# Nanobody substitutions against a cyclic diguanosine monophosphate-binding protein

The target is a cyclic diguanosine monophosphate-binding protein from Alteromonadales. Its site is a surface of strands and adjoining loops, approached by a 121-residue nanobody (VHH).

Target sequence: MQERRQFTRIIYRTPATLNYQGVDYSAELLDLSLKGALIKKPSNWPAACDLDISATLSFQLSSSDIEIEMLVALAHVENSQLGLRCEQIEIDSVTHLKRLIELNMGDEEELYRELEHLSGLAD

Starting nanobody: QVQLVESGGALVQPGGSLRLSCAASGFTFSSYKMRWYRQAPGKEREWVAGISKSGYIKSYEDSVEGRFTISRDDARNTVYLQMNSLKPEDTAVYYCAAVRPSSTGPNIFYWGQGTQVTVSS

Modelled complex:
Amino acid sequence: MQERRQFTRIIYRTPATLNYQGVDYSAELLDLSLKGALIKKPSNWPAACDLDISATLSFQLSSSDIEIEMLVALAHVENSQLGLRCEQIEIDSVTHLKRLIELNMGDEEELYRELEHLSGLAD
Amino acid sequence: QVQLVESGGALVQPGGSLRLSCAASGFTFSSYKMRWYRQAPGKEREWVAGISKSGYIKSYEDSVEGRFTISRDDARNTVYLQMNSLKPEDTAVYYCAAVRPSSTGPNIFYWGQGTQVTVSS
């Protein structure tokens, strides 16, 4: 029996920027949660890269000037994708990100259930 | 009229410290991420450090992490780079940049004119 559950992931496709070692790479966000993100590998991504090195992921919410910014670490590199682990979320981004996830879930009860498991309220 | 004006560059000995400032005007400073870059003679400009709009997220190039600290003071429209334990390899012209994402195109970048830092024994 799993005593912990992961944060809800949503499929959210939008252009994104990954700033890795000072270079801004154009990428595509593929899915998103409070703990991490999956992006399409940028076309000019370096052949050699270090895992667990910090980078900044940013993207704008659709049809708005609202920017979501996250400090991430490179968790894994696949054929066409990069897996990112969230280290920090910009203070102004936290509320927007939580709201985005809530609005993209079809069942708020499931989100609440996941939060209960993470908080121990299901005791 | 957007302006970024760097100051504080000087000649210092190895192991010394220096604080760079970048005063901004002509735009809403709190809406911009700020970054420091540097360019040594004959080399391409390279990123040094970045700070988020709120100042909460800070990031550094590996060779300066632990020695340099970026900070911002939105009341004074100024971003700082505190540089400690300076090495000859840190010799460069240092530029600040203001970066704002654009929903309709490329990110907006504004650049300063630069300030010279020389670390020499």
């Amino acid at each position: 029996m799993q005593e912990r559950r992961q944060f809800t992931r949503i499929i959210y496709r939008t252009p994104a920027t990954l700033n890795y070692q000072g270079v801004d790479y154009s990428a595509e966000l593929l899915d998103l949660s409070l703990k991490g993100a999956l992006i399409k590998k940028p076309s000019n991504w370096p052949a050699a890269c270090d895992l667990d090195i910090s980078a900044t992921l940013s993207f704008q919410l659709s049809s708005s000037d609202i920017e979501i910014e996250m400090l991430v670490a490179l968790a894994h590199v696949e054929n066409s994708q990069l897996g990112l682990r969230c280290e920090q979320i910009e203070i102004d981004s936290v509320t927007h990100l939580k709201r985005l996830i809530e609005l993209n879930m079809g069942d708020e009860e499931e989100l609440y259930r996941e939060l209960e498991h993470l908080s121990g309220l299901a005791d | 009229q957007v302006q970024l004006v760097e100051s504080g560059g000087a000649l210092v000995q190895p192991g010394g410290s220096l604080r760079l400032s970048c005063a901004a005007s002509g735009f809403t400073f709190s809406s911009y991420k700020m970054r420091w870059y540097r360019q040594a003679p004959g080399k391409e400009r390279e990123w040094v450090a970045g700070i988020s709009k709120s100042g909460y997220i800070k990031s550094y190039e590996d060779s300066v992490e632990g020695r340099f600290t970026i900070s911002r003071d939105d009341a004074r429209n100024t971003v700082y780079l505190q540089m400690n334990s300076l090495k000859p390899e840190d010799t460069a012209v240092y530029y600040c940049a203001a970066v704002r994402p654009s929903s309709t195109g490329p990110n907006i970048f504004y650049w300063g004119q630069g300030t010279q830092v020389t670390v020499s024994s």

No affinity experiments underlie what follows: structures and outcomes alike are computed predictions. Numbering is sequential along each chain and follows no antibody scheme. Each variant is made from, and compared with, the best design so far, called the incumbent.

## S102R and S103K

Does S102R with S103K favour binding or disfavour it? Neither, the prediction suggests, so the starting design remains the incumbent.

In CDR3, Ser102 only grazes the target's Gln60, and Arg102 finds no lasting partner. Ser103 hydrogen-bonds through its backbone to Gln60, whereas Lys103 rests against Gln60 and bonds to the target's Leu61 backbone. The exchange appears to be roughly even.

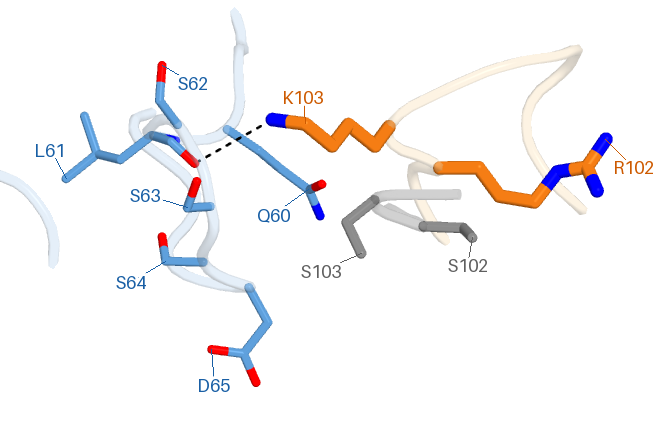
S103K and S102R are shown near target residues Gln60 to Asp65, with old side chains gray, new ones orange and target residues blue. Only one of the repeated predictions is pictured each time, with dashes for its possible hydrogen bonds; the text counts only contacts that most of the models share.

## S103Y

What is your best estimate: does S103Y strengthen, weaken or preserve binding? It strengthens binding, by the computed estimate, and is carried forward.

In place of serine's backbone bond to Gln60, Tyr103 lies against the target's Ala16, Ser58, Phe59 and Gln60 and hydrogen-bonds to Ser58 and Glu67. A broad ring with a polar tip seems to suit this partly polar patch, although the binder's Pro101 loses its packing against Glu67.

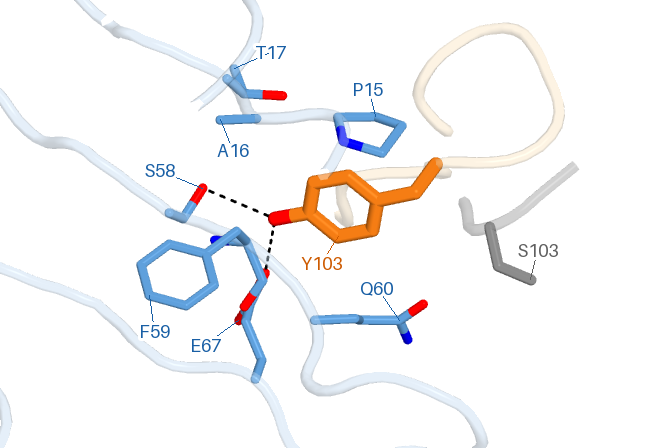
S103Y is shown near target Ala16, Ser58, Phe59, Gln60 and Glu67, with the old binder laid onto the new pose.

## Y103E and F109M

Is the variant with Y103E and F109M a stronger binder than the incumbent, or a weaker one? A weaker one, as modelled, and it is set aside.

Of tyrosine's target partners, Glu103 keeps only Gln60, though the binder's Pro101 regains Glu67. Met109 in CDR3, like phenylalanine before it, hardly reaches the target's Asp24. Losing the tyrosine is the likelier cause, but the pair does not isolate it.

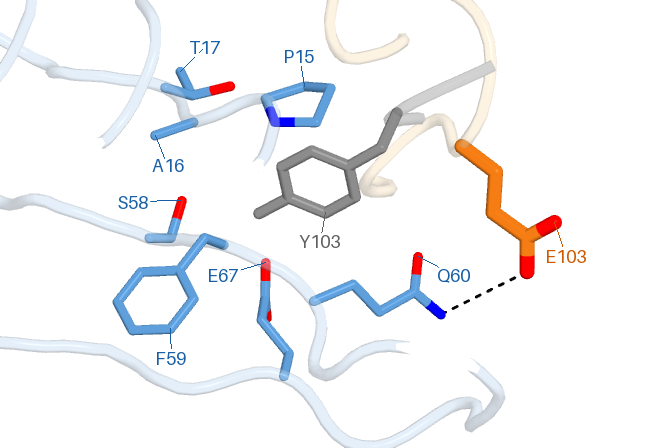
Y103E is shown with target Ala16, Ser58, Phe59, Gln60 and Glu67.

## K33R and S54F

Do K33R and S54F compromise recognition of the target? No, predicted recognition improves, and both are kept.

In CDR1, Arg33 preserves lysine's hydrogen bond to the target's Ser58, its salt bridges with Glu67 and Glu69, and its packing against Glu69. In CDR2, Phe54 trades serine's hydrogen bonds to the target's Glu90 for packing against Glu90 and Asp92. The binder's Tyr56 also gains a backbone hydrogen bond to target Gln88, and Tyr103 settles against target Pro15 and Glu67. Broader packing may explain the gain, but neither substitution can be credited alone.

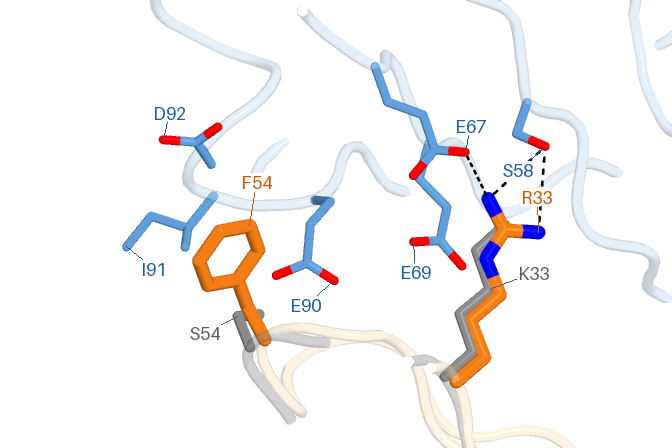
K33R and S54F appear with target Ser58, Glu67, Glu69, Glu90 and Asp92.

## K53E and F109R

Which word fits binding after K53E and F109R: stronger or weaker? Weaker, and by a large predicted margin, so neither is kept.

Lys53 in CDR2 forms a salt bridge with the target's Glu67, while Glu53 sets a negative charge beside that same acid. Arg109 gains a salt bridge with the target's Asp24, but turning attraction into repulsion at position 53 probably outweighs it.

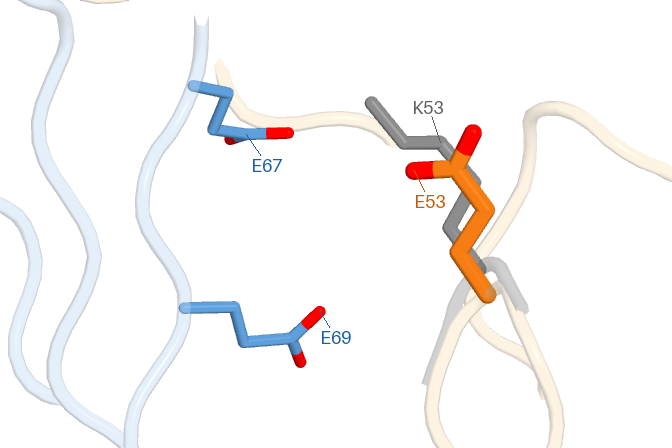
K53E is shown beside target Glu67 and Glu69.

## R33T and Y56L

What would you expect from applying R33T and Y56L to the binder? Expect much weaker binding, most likely; the incumbent stays.

In the incumbent, Arg33 engages the target's Ser58, Glu67 and Glu69, while Tyr56 in CDR2 bonds through its backbone to Gln88 and leans on Glu90 and Ile91. The variant cannot be placed reliably on the target, so its contacts are unknown. Removing a positive charge and an aromatic ring together may leave too little support.

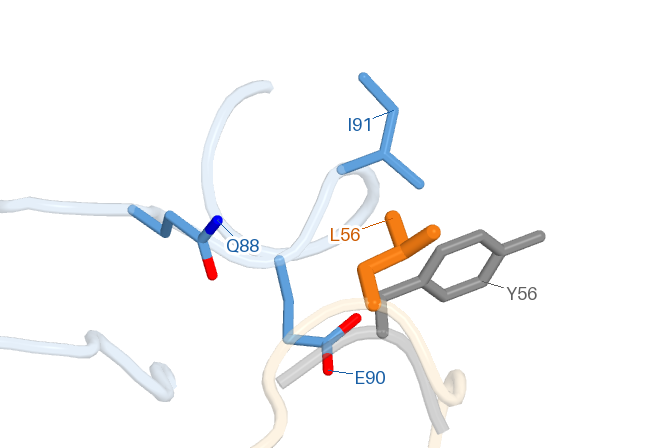
Y56L is drawn with target Gln88, Glu90 and Ile91.

## F54Y and Y103F

Does F54Y with Y103F favour binding or disfavour it? The pair is predicted to disfavour it and is dropped.

Tyr54 keeps phenylalanine's contacts with the target's Glu90 and Asp92 and adds Ile91. Phe103 retains the ring packing but, lacking a hydroxyl, loses the hydrogen bonds to target Ser58 and Glu67. This suggests that the Tyr103 hydroxyl matters, though a cost from Tyr54 cannot be excluded.

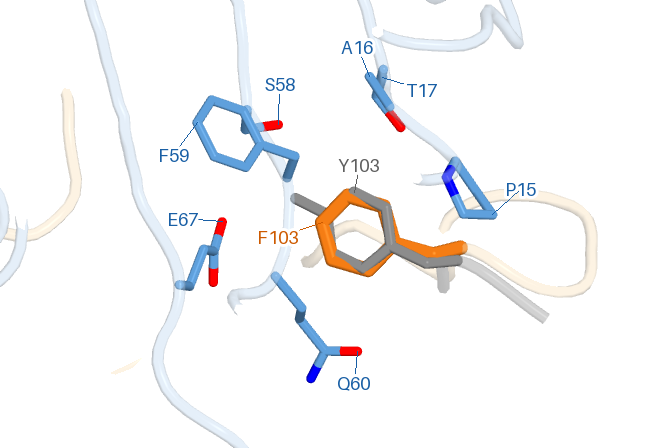
Y103F appears among target Pro15, Ala16, Ser58, Phe59, Gln60 and Glu67.

## S52Y and F54E

Would you estimate that S52Y and F54E strengthen, weaken or preserve binding? They weaken it, by this prediction, leaving the incumbent in place.

Tyr52 in CDR2 gives up serine's hydrogen bond to the target's Glu90 and lies against Thr56 and Glu69. Glu54 replaces ring packing with a negative charge near target Glu90 and Asp92. Elsewhere in the binder, Lys53 takes over packing against Glu69 from Arg33, Ile57 loses Glu90, and Tyr37 loses its bond to the target's Gly22 backbone. Repulsion and crowding could both contribute.

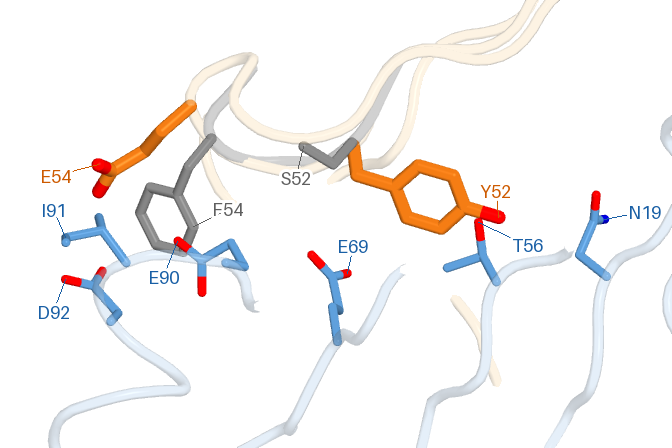
F54E and S52Y are shown with target Thr56, Glu69, Glu90 and Asp92.

## I57F

Which better describes the I57F variant: a stronger binder than the incumbent, or a weaker one? A far weaker one, according to the prediction, so isoleucine stays.

Ile57 in CDR2 nestles against the target's Glu69, Met70, Leu71 and Glu90. Phe57 keeps these and adds Gln88, and the binder's Pro101 meets target Thr17. However, Arg33 loses its packing against Glu69, and Tyr56 its backbone bond to Gln88. The larger ring may displace its neighbours, though the contacts do not fully explain so large a drop.

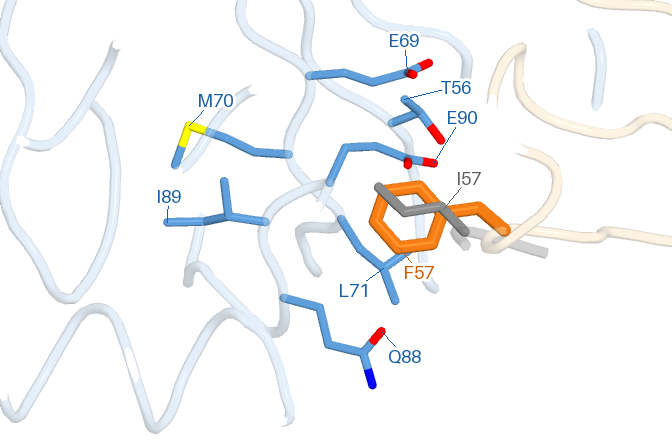
I57F is drawn with target Glu69, Met70, Leu71, Gln88 and Glu90.

## S52N

Does S52N compromise recognition of the target? Yes, modelled recognition is severely compromised, and serine is retained.

Asn52 hydrogen-bonds to the target's Glu90, as serine does. Yet the binder's Arg33 no longer rests against target Glu69, nor Phe54 against Asp92. Position 52 may have room only for a small side chain, which would also fit the tyrosine variant, but these modest changes leave the size of the loss unexplained.

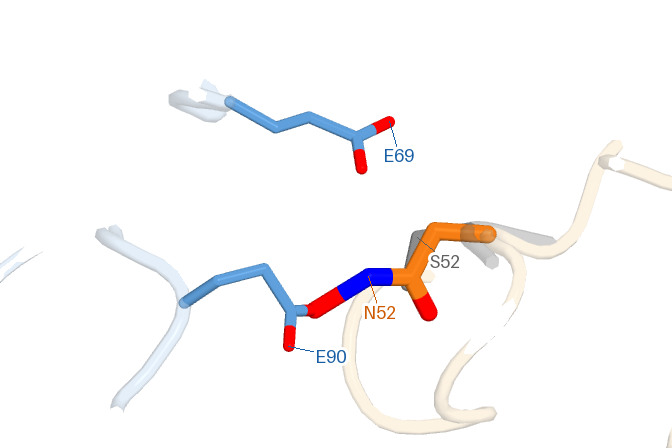
S52N appears beside target Glu69 and Glu90.

## P101I and F109I

Is stronger or weaker the word for binding with P101I and F109I? Stronger, as computed, and this variant becomes the incumbent.

In CDR3, Pro101 merely skims the target's Thr17, Ser58 and Glu67, whereas Ile101 sits against Thr17. Ile109 loses phenylalanine's faint contact with target Asp24, and the binder's Tyr103 gains a hydrogen bond to the target's Phe59 backbone. Replacing a rigid proline may help the loop settle, although either substitution could be responsible.

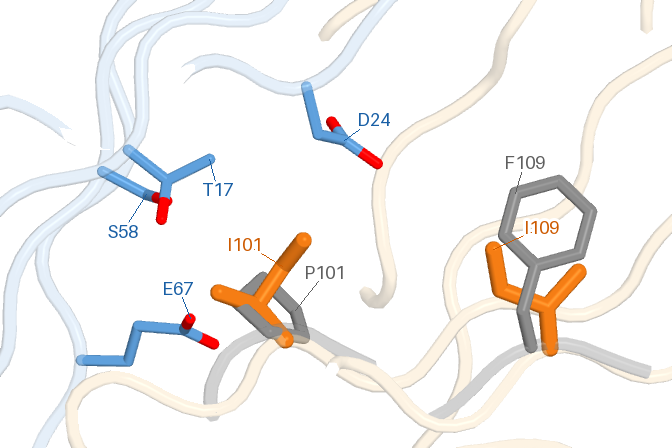
P101I and F109I are shown with target Thr17, Asp24, Ser58 and Glu67.

## F54R

What would you expect if the F54R variant were tested against the target? Expect stronger binding, probably; the substitution is carried forward.

Arg54 keeps phenylalanine's packing against the target's Glu90 and Asp92, extends it to Ile91, and forms a salt bridge with Asp92. The binder's Ile57 also gains a backbone hydrogen bond to Glu90. Arginine seems to suit this acidic loop by combining a long packing surface with an opposite charge.

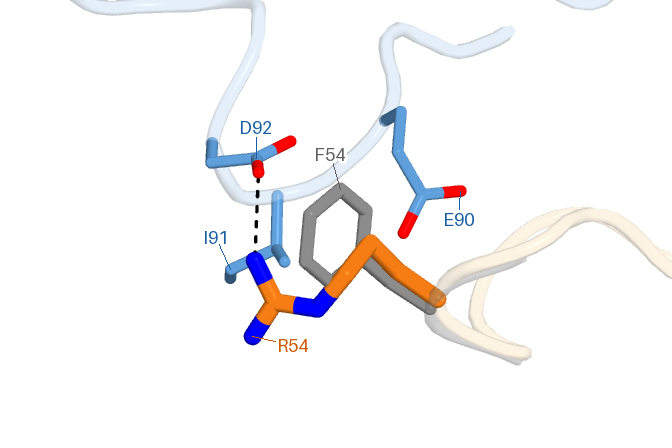
F54R is drawn beside target Glu90, Ile91 and Asp92.

## R33Y

Does R33Y favour binding or disfavour it? It disfavours binding in the prediction, so arginine stays.

Tyr33 lies against the target's Glu69 and hydrogen-bonds to it, but gives up arginine's salt bridges with Glu67 and Glu69 and its bond to Ser58. The binder's Asn107 gains a hydrogen bond to target Asp24, while Arg54 loses Ile91. A neutral ring appears to be a poor replacement for positive charge beside these acids.

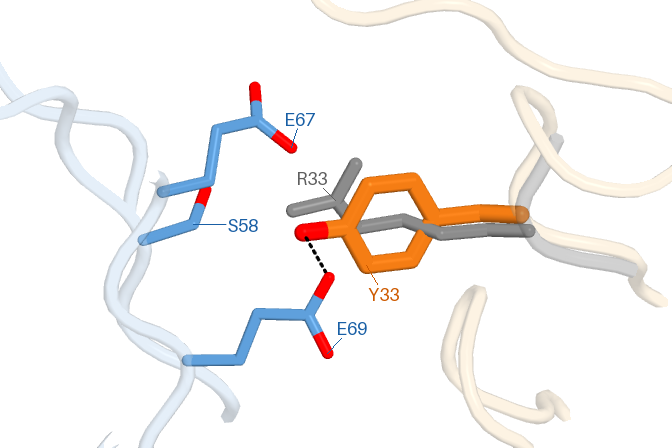
R33Y appears with target Ser58, Glu67 and Glu69.

## R54N

By your best estimate, does R54N strengthen, weaken or preserve binding? It weakens the predicted binding, and the incumbent stands.

Asn54 hydrogen-bonds to the target's Glu90 and Asp92 and still rests against Glu90. It lacks arginine's salt bridge and its packing against Ile91 and Asp92, suggesting that hydrogen bonds alone do not make up for charge and reach.

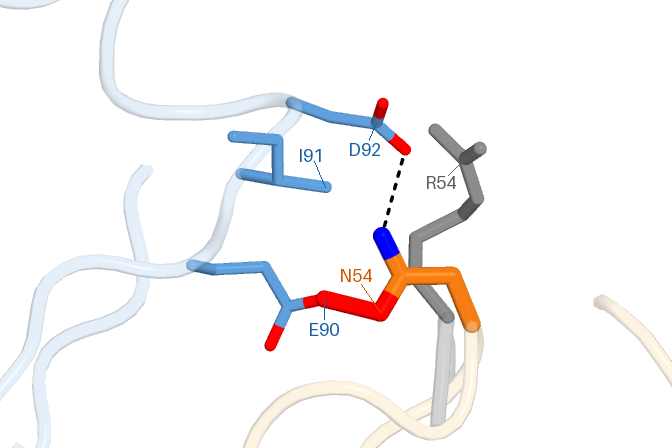
R54N is shown with target Glu90, Ile91 and Asp92.

## I57S

Is the I57S variant a stronger binder than the incumbent, or a weaker one? A much weaker one, as computed, and it is discarded.

Ile57 lies against the target's Glu69, Met70, Leu71 and Glu90, with a backbone bond to Glu90. With serine, no dependable arrangement of the complex emerges. A small polar side chain presumably cannot supply the same nonpolar packing. Taken with I57F, this suggests that both shape and hydrophobicity matter here.

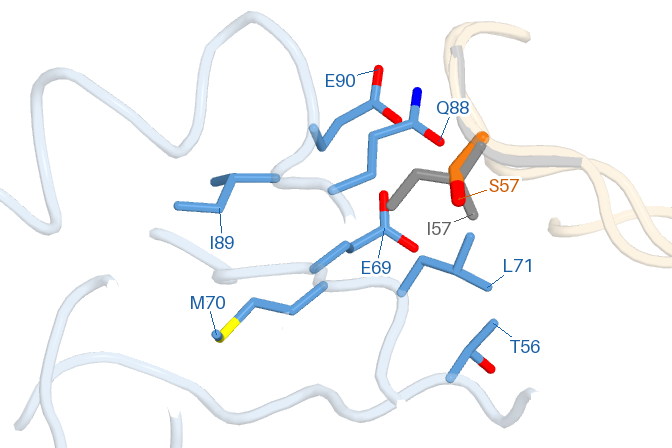
I57S is shown near target Glu69, Met70, Leu71 and Glu90, with the variant laid onto the earlier design's pose.

## R33L and Y56H

Do R33L and Y56H compromise recognition of the target? Yes, recognition is predicted to suffer, and neither is kept.

Leu33 loses arginine's polar contacts and only brushes the target's Glu69. His56 keeps the backbone bond to target Gln88 and the packing against Glu90 and Ile91, but exchanges packing against Gln88 for a hydrogen bond to Glu90. Again the binder's Asn107 gains Asp24 and Arg54 loses Ile91. The resemblance to R33Y points to the lost charge, though His56 may contribute.

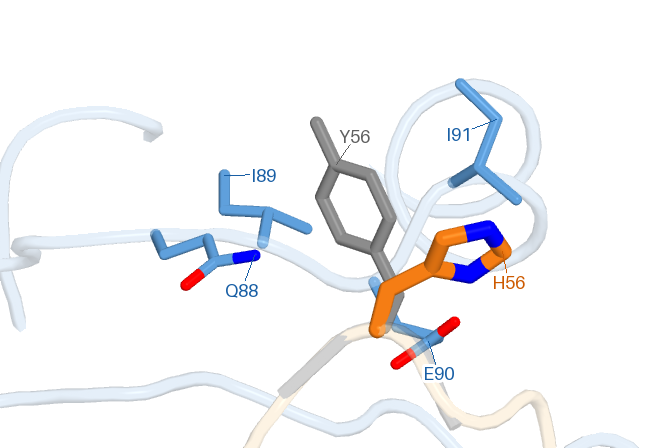
Y56H is drawn with target Gln88, Ile89, Glu90 and Ile91.

## The resulting design

The best design overall carries K33R, S54R, P101I, S103Y and F109I. It is predicted to bind far better than the start, and its interface is modelled with confidence.

Final nanobody: QVQLVESGGALVQPGGSLRLSCAASGFTFSSYRMRWYRQAPGKEREWVAGISKRGYIKSYEDSVEGRFTISRDDARNTVYLQMNSLKPEDTAVYYCAAVRISYTGPNIIYWGQGTQVTVSS

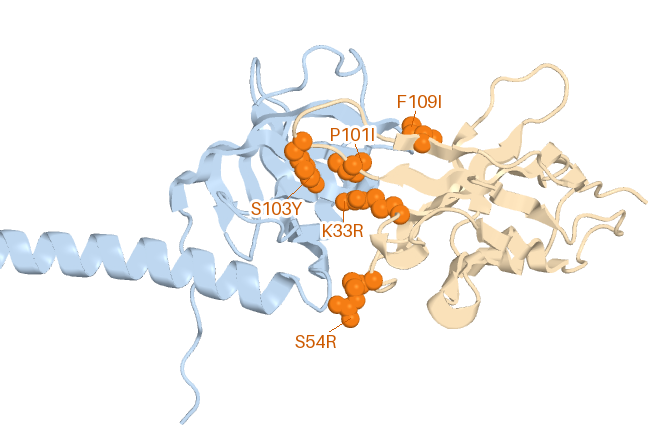
The whole final complex is shown with the target pale blue, the binder pale orange and the side chains that differ from the start as orange spheres.

## What this target wants from a binder

The predictions favour positive charges facing the target's acids: the binder's Arg33 at Glu67 and Glu69, Lys53 at Glu67, and Arg54 at Asp92. In CDR3 they favour Tyr103, whose ring covers the patch around target Phe59 while its hydroxyl bonds to Ser58 and Glu67. Ile101, against target Thr17, is favoured in combination with Ile109.

In CDR2 they favour a small Ser52 beside target Glu90 and a branched, nonpolar Ile57 against Met70 and Leu71. Tyr56 adds packing nearby, though its contribution is never isolated. The binder's Arg35 meets target Asp24, and its framework residues Tyr37 and Trp47 meet the Gln21–Gly22 loop, but these positions are not varied.

The predictions argue against acidic side chains facing the target's acids, neutral replacements at 33, larger residues at 52, a bulky ring or small polar residue at 57, and giving up the tyrosine at 103.